Researcher: The target is PTS sugar transporter subunit IIA from Bacillota, possibly a single domain of it: IAIVVPFVLTVMFGKKRLAPEDLYRKDIYREENPENEIDGELAVEGGLDFVAPMTGRVLDLSDVEDKVFSDRLMGDGFAIELTESDVVSPVDGIVAMTYPSKHAFGLRADSGEEILIHIGMDTVELDGKGFESFVEANQRVKKGDLLCKVDLDYVKNQGKSLVSPVIFTSGEKVKLLNKETVKENEKIIEVEG

The starting design is a 63-residue minibinder: MTYEELKEVVRELRRQGFRILLIVIPPDPDDPDWYIVFIYYRRIGEDFEQTRVATYYMPVTEL

Folding the sequences together gives this model.
């Protein structure tokens, strides 16, 4: 009954469960060679430049009360319990995906990382109420550009947590700086180098 | 699907070189026993517009 943005869903009728052999491909390989990086310093000409996308209290991802996030099923990251309405791009890059309910944004950094920003817990249930998006899929963004404004009072009045995971879905490991709180656009993670 | 099966699917997709995004949709009032799980996946190096979507149902008791 609510307005559903018509996204293309390719649904296989038949609720098929993928079997492991359906997923096996011939490109099974994982060699590792660690000699690429000896210096412990971020290269200026293409390293990740990452700032906090939100203002609030910093949490380790394992403290998030959502099993999918705390198990790191979607990747490593952290969370911020949002205390101010603005959510900004943490990187220079492209908005790779937006969600119908505007509670989450997928980004691809120019340096190659892919990042999911998920605002609040169970906030998909709000059907976009309380969220105002300022970007679209495929839109180029710069670090600090506004992605979304969140009506904090509305979200809280609906009984939803404002703890907001930030996940590196491309698989990078994340080390948080030792901070209890952060403001948007501040440094929050250590870049491995 | 179970949550353990979801984890195995995600692990296998990553092993095959896919990047994964998950959306877990809460139950529809008309079908209150199930989450809908969308798995968006795309090979490393592909454009995001080449993203594939798989849809699964997971009992609410799994989470």
């Amino acid at each position: 009954i609510a307005i559903v943005v018509p996204f293309v869903l390719t649904v296989m009728f038949g609720k098929k469960r993928l079997a492991p052999e359906d997923l096996y491909r011939k490109d099974i390989y994982r060699e590792e060679n660690p000699e690429n990086e000896i210096d412990g310093e971020l290269a200026v000409e293409g390293g990740l430049d990452f700032v906090a996308p939100m203002t609030g209290r910093v949490l380790d991802l394992s403290d998030v009360e959502d099993k999918v996030f705390s198990d790191r099923l979607m990747g490593d990251g952290f969370a911020i319990e949002l205390t101010e309405s603005d959510v900004v791009s943490p990187v220079d890059g492209i908005v790779a995906m937006t969600y119908p309910s505007k509670h989450a944004f997928g980004l691809r950094a120019d340096s190659g990382e892919e990042i999911l920003i998920h605002i609040g817990m169970d906030t998909v249930e709000l059907d976009g109420k309380g969220f105002e998006s300022f970007v679209e899929a495929n839109q180029r963004v710069k670090k600090g550009d506004l992605l979304c404004k969140v009506d904090l009072d509305y979200v809280k009045n609906q009984g939803k947590s404002l703890v907001s995971p930030v996940i590196f879905t491309s698989g990078e490991k994340v080390k948080l700086l030792n901070k209890e709180t952060v403001k948007e656009n501040e440094k929050i993670i250590e870049v491995e180098g | 699907m179970t949550y353990e099966e979801l984890k195995e699917v995600v692990r296998e997709l990553r092993r095959q070189g896919f990047r994964i995004l998950l959306i877990v949709i809460p139950p529809d009032p008309d079908d209150p026993d199930w989450y809908i799980v969308f798995i968006y996946y795309r090979r490393i190096g592909e454009d995001f517009e080449q993203t594939r979507v798989a849809t699964y149902y997971m009992p609410v008791t799994e989470l």

What is the site like?

Modeller: It spans helices, strands and loops of the target. It offers nonpolar side chains such as Leu73, Met97 and Val124, polar ones such as Tyr99, His103 and His118, and charged ones such as Asp22, Arg108 and Glu114. The starting binder has no reliably predicted position on the target. All the structures and effects on binding here are inferred by computation, not observed.

Researcher: What does E49K, in a binder loop, do?

Modeller: The variant ranks about level with the start. The charge reverses, but neither version docks convincingly, so there are no dependable contacts to compare.

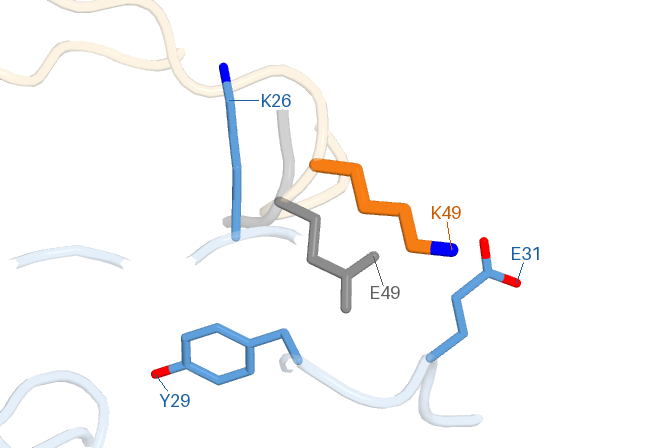
E49K near target Lys26, Tyr29 and Glu31, with the old binder overlaid on the new pose, the old side chain gray, the new one orange and target residues blue. Only one of the repeated predictions is pictured each time, with dashes for its possible hydrogen bonds; the text counts only contacts that most of the models share.

Researcher: And R19A, in the binder's first strand?

Modeller: Predicted binding is essentially unchanged. A long, positive side chain shrinks to a methyl group, and the binder's placement stays uncertain.

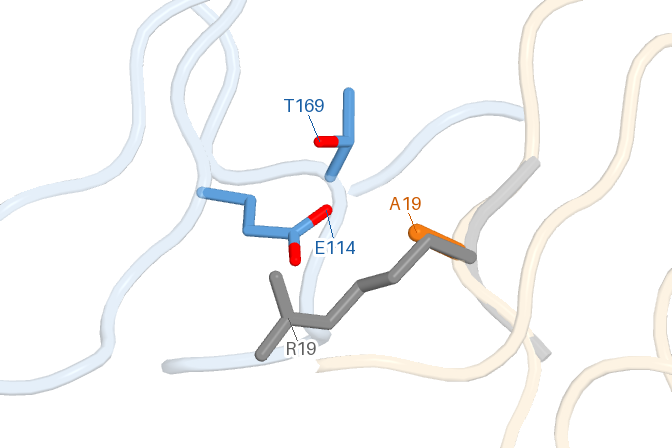
R19A near target Glu114 and Thr169, with the old binder overlaid on the new pose.

Researcher: How does R14K fare in the binder's helix?

Modeller: It ranks much the same. Lysine keeps the positive charge with fewer hydrogen-bond donors, and neither residue gives a trustworthy pose.

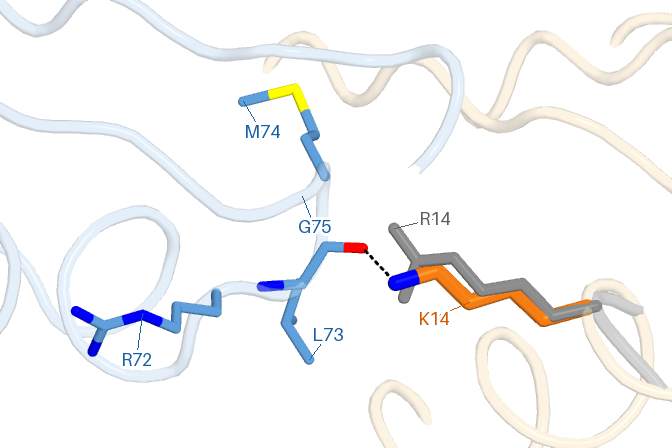
R14K beside target Arg72, Leu73, Met74 and Gly75, with the old binder superimposed on the new pose.

Researcher: What about Y3W, near the start of that helix?

Modeller: That mutation is predicted to impair binding. Tryptophan is bulkier and lacks tyrosine's hydroxyl, but with both poses uncertain, contacts cannot explain the drop.

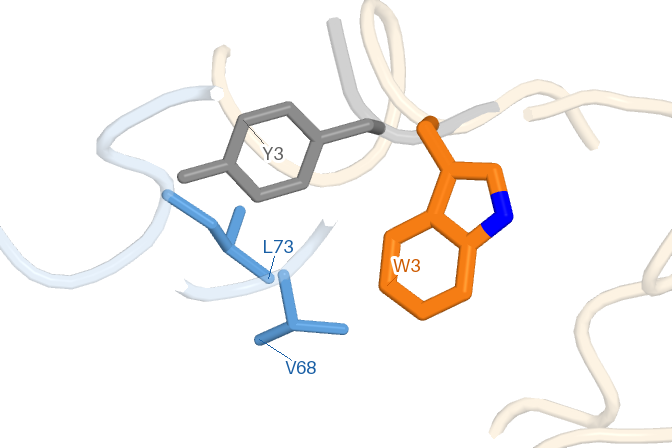
Y3W near target Val68 and Leu73, with the old binder overlaid on the new pose.

Researcher: What happens with I20V, in the first strand?

Modeller: The ranking hardly moves. The side chain loses a carbon but stays branched and nonpolar, and the docking remains unresolved.

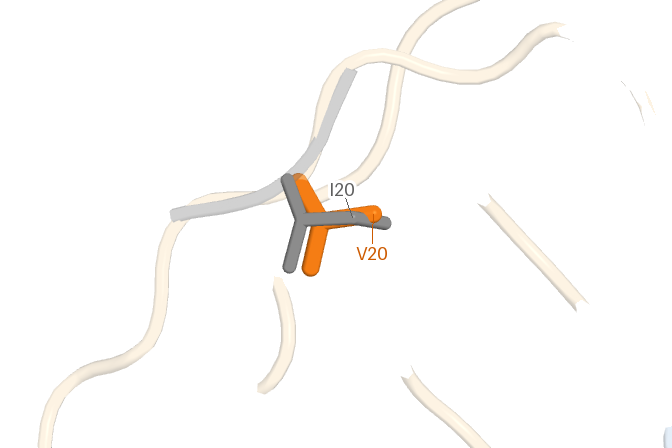
I20V in the overlaid binders, with no target residue close enough to draw.

Researcher: And V9I, in the helix?

Modeller: The modelled interaction is about as strong as before. Val9 has no reliable placement against the target, and the slightly larger isoleucine makes no consistent contact with it.

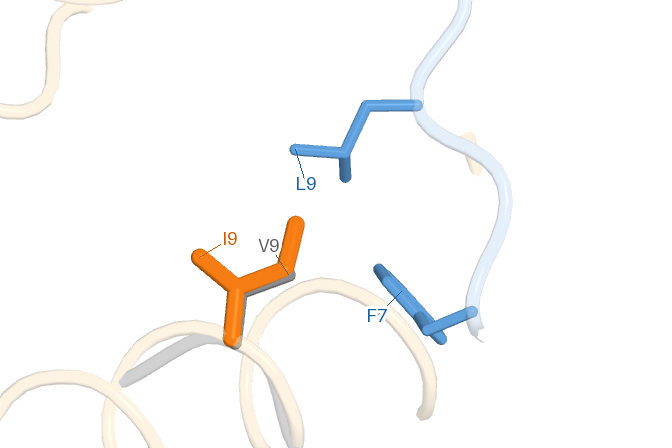
V9I near target Phe7 and Leu9, with the old binder superimposed on the new pose.

Researcher: Does T55N, in the third strand, change anything?

Modeller: Nothing appreciable in the ranking. One small polar residue replaces another, and the binder still lacks a settled position.

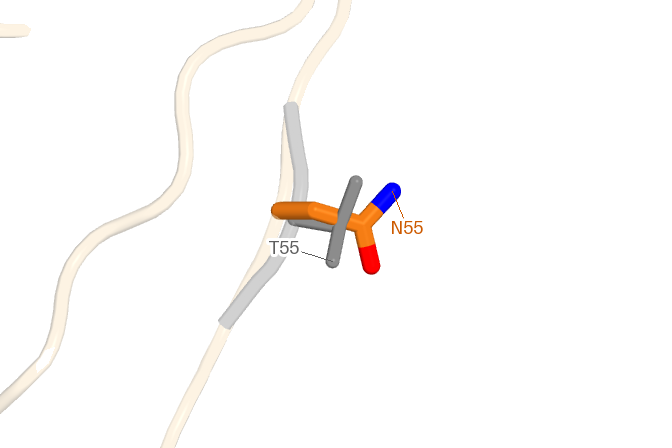
T55N in the superimposed binders, with no target residue near enough to show.

Researcher: What comes of F48Q, in a loop?

Modeller: Predicted binding stays roughly where it is. An aromatic ring gives way to a polar amide, but without a credible pose this says little about what the position needs.

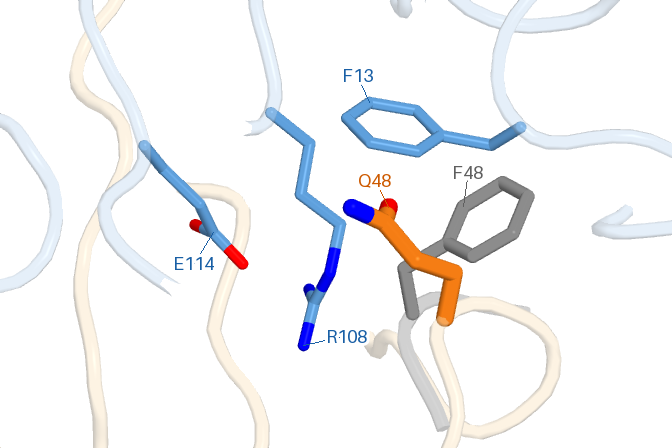
F48Q near target Phe13, Arg108 and Glu114, with the old binder overlaid on the new pose.

Researcher: Back in the helix, what about R14M?

Modeller: It too ranks alongside the start. Methionine keeps a long, flexible chain and drops the charge. As with lysine here, no clear docking emerges.

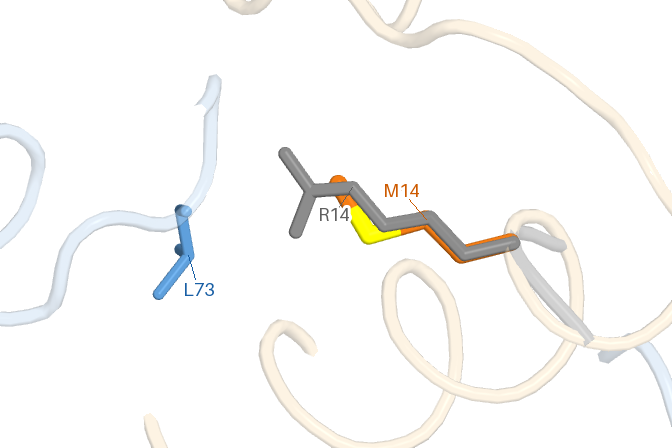
R14M beside target Leu73, with the old binder superimposed on the new pose.

Researcher: And E62A, in the binder's tail?

Modeller: The modelled interaction gets weaker. A negative charge disappears, but neither pose is reliable enough to show why that matters.

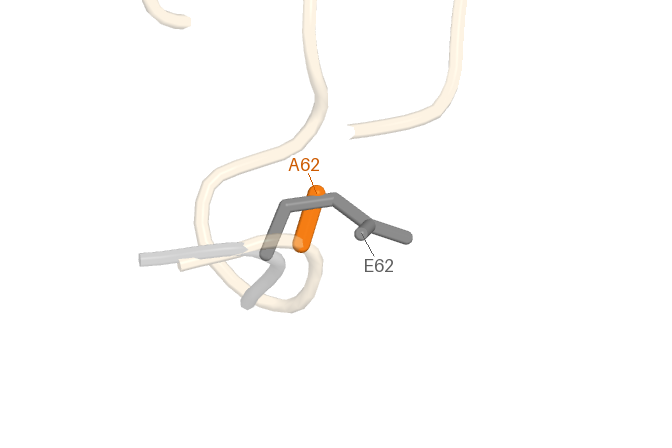
E62A in the overlaid binders, with no target residue within drawing range.

Researcher: How about I25N, in the loop after the first strand?

Modeller: There is no real change in rank. A nonpolar side chain becomes polar, and the placement is doubtful either way. The starting design remains the current lead.

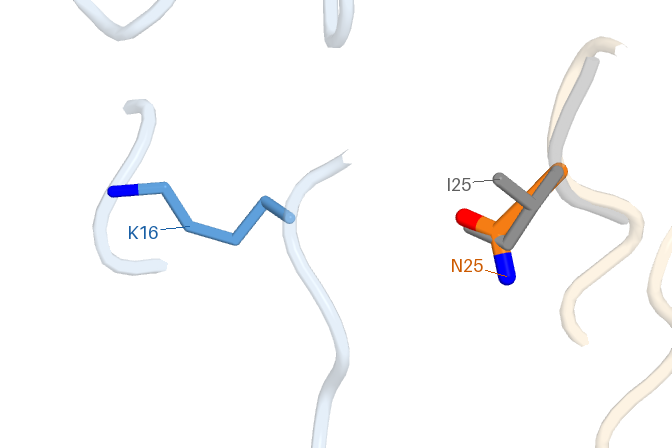
I25N near target Lys16, with the old binder overlaid on the new pose.

Researcher: What does Y35N do in the second strand?

Modeller: It is predicted to improve binding greatly, and the variant becomes the current lead. With Tyr35 there is no reliable pose, and Asn35 itself has no lasting contact with the target, so direct contacts don't account for the gain. Removing the bulky ring may change how the binder's sheet presents itself, though that is conjecture.

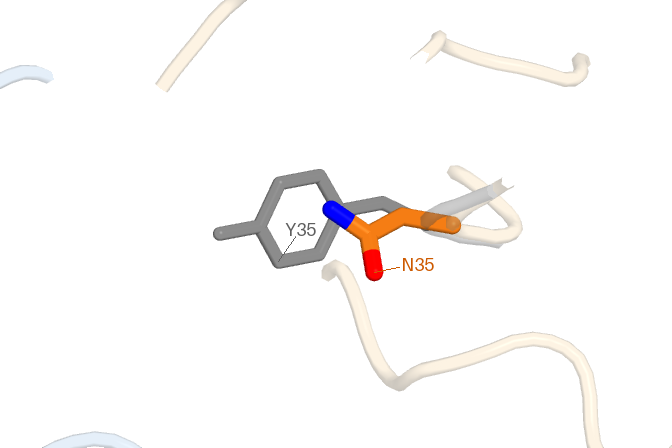
Y35N in the superimposed binders, with no target residue close enough to draw.

Researcher: With Y35N in place, what about V53I in the third strand?

Modeller: This variant ranks far lower than the current lead and is dropped. Val53 has no consistent target contact, whereas Ile53 rests against target Pro20, with the binder in a different pose. The extra bulk may favor a poorer arrangement, so gaining a contact need not help.

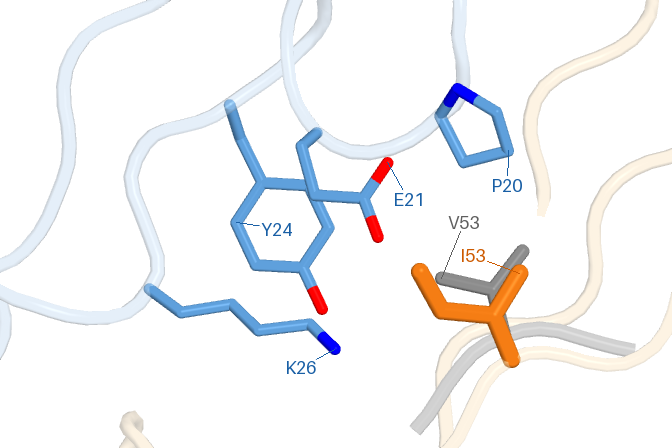
V53I near target Pro20, Glu21, Tyr24 and Lys26, with the old binder overlaid on the new pose.

Researcher: And E49K again, this time on top of Y35N?

Modeller: The modelled interaction becomes much weaker, so Glu49 stays. The glutamate only grazes target Asn138, while the lysine brushes target Tyr24 in a different pose. Such faint contacts hardly explain the loss. Reversing the charge may upset the current lead's docking, whereas the starting design has no settled docking to upset.

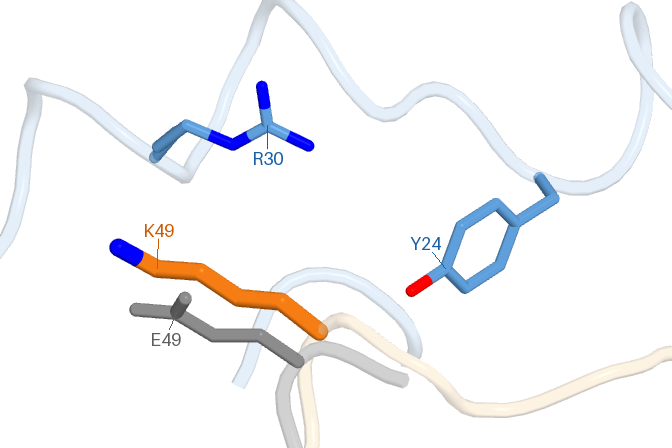
E49K near target Tyr24 and Arg30, with the old binder superimposed on the new pose.

Researcher: What is the effect of V24E, in the first strand?

Modeller: It ranks far higher, making Y35N+V24E the current lead. Val24 has only a glancing contact with target His103. Glu24 hydrogen-bonds to target His103 and His118, and packs against His103 and Val124. Histidines can donate hydrogen bonds to a carboxylate, which valine cannot accept, so this pairing probably anchors the binder. The pose shifts and binder Tyr57 loses its packing on target Arg17, a cost apparently outweighed.

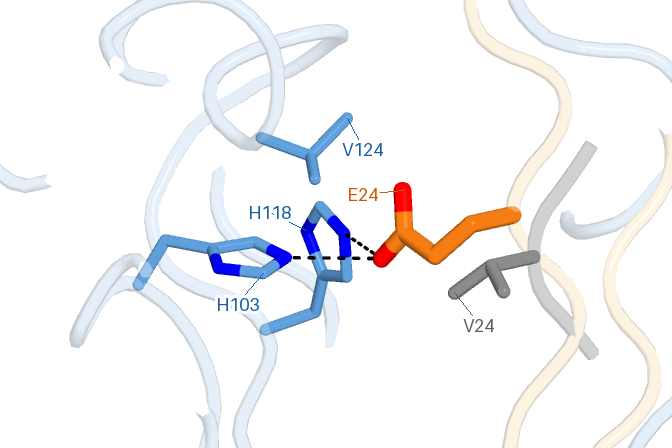
V24E with target His103, His118 and Val124.

Researcher: What about R42Y, in the second strand?

Modeller: The mutation is predicted to impair binding and is not kept. Arg42 forms a salt bridge with target Glu114. Tyr42 hydrogen-bonds to that glutamate and packs against it, with a shift in pose. A neutral side chain probably cannot make up for the lost attraction between opposite charges.

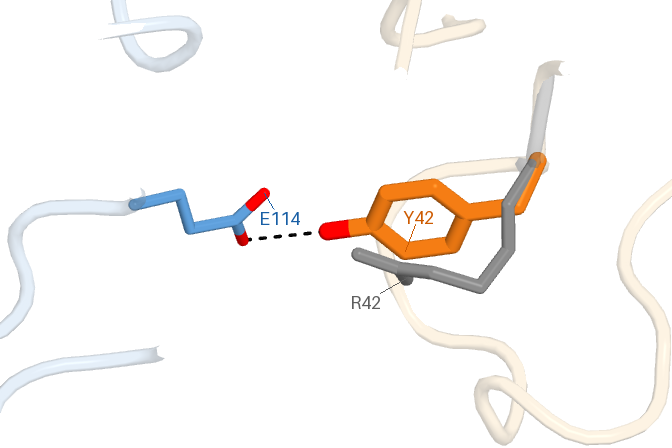
R42Y beside target Glu114, with the old binder overlaid on the new pose.

Researcher: Which design comes out best overall?

Modeller: Y35N+V24E, which ranks far higher than the start and has a confidently predicted interface. Its sequence is: MTYEELKEVVRELRRQGFRILLIEIPPDPDDPDWNIVFIYYRRIGEDFEQTRVATYYMPVTEL

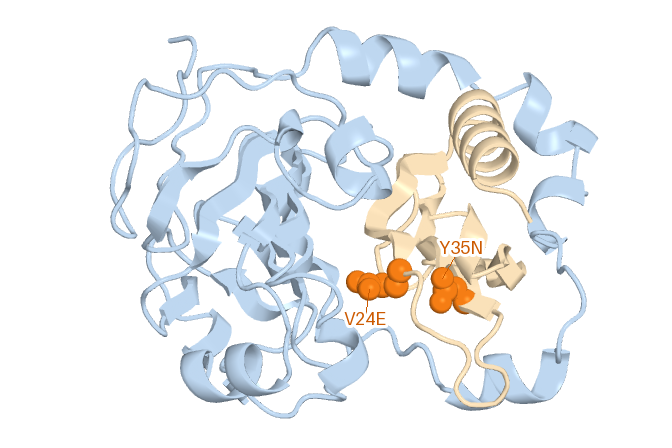
The whole final complex, with the target pale blue, the binder pale orange and the mutated side chains, Glu24 and Asn35, as orange spheres.

Researcher: So what does this target want from a binder?

Modeller: The predictions favor an acidic side chain at binder position 24, reaching target His103 and His118, and a positive one at 42, facing target Glu114. They also favor asparagine over tyrosine at 35, seemingly for an indirect reason. Glutamate is preferred to lysine at 49, and in the final model it hydrogen-bonds to target Asn138.

The rest of the interface is read from that model, without mutations that test it in this pose. Nonpolar binder residues Leu6, Val10 and Ile23 gather around target Leu73, with Ile23 also reaching Val68 and Met74. Binder Leu22 packs against target Tyr99 and Leu116, binder Tyr40 against target Met97 and Tyr99, and binder Phe48 against target Ala96 and Arg108. These positions appear to suit aliphatic or aromatic side chains.

Polar contacts complete the fit. Binder Tyr3 hydrogen-bonds to target Asp71 and the backbone of Lys67, and binder Arg14 to the backbone of target Leu73. Binder Arg19 and Arg52 form salt bridges with target Glu114 and Asp22, respectively. Because the neutral results at 14, 19 and 48 come from a binder with no settled pose, they don't show that those residues are dispensable.

The predictions argue against tryptophan at 3 and alanine at 62 in the starting design, and against isoleucine at 53 or lysine at 49 once Asn35 is present. They also favor keeping the salt bridge to target Glu114 at position 42 over trading it for a neutral hydrogen bond.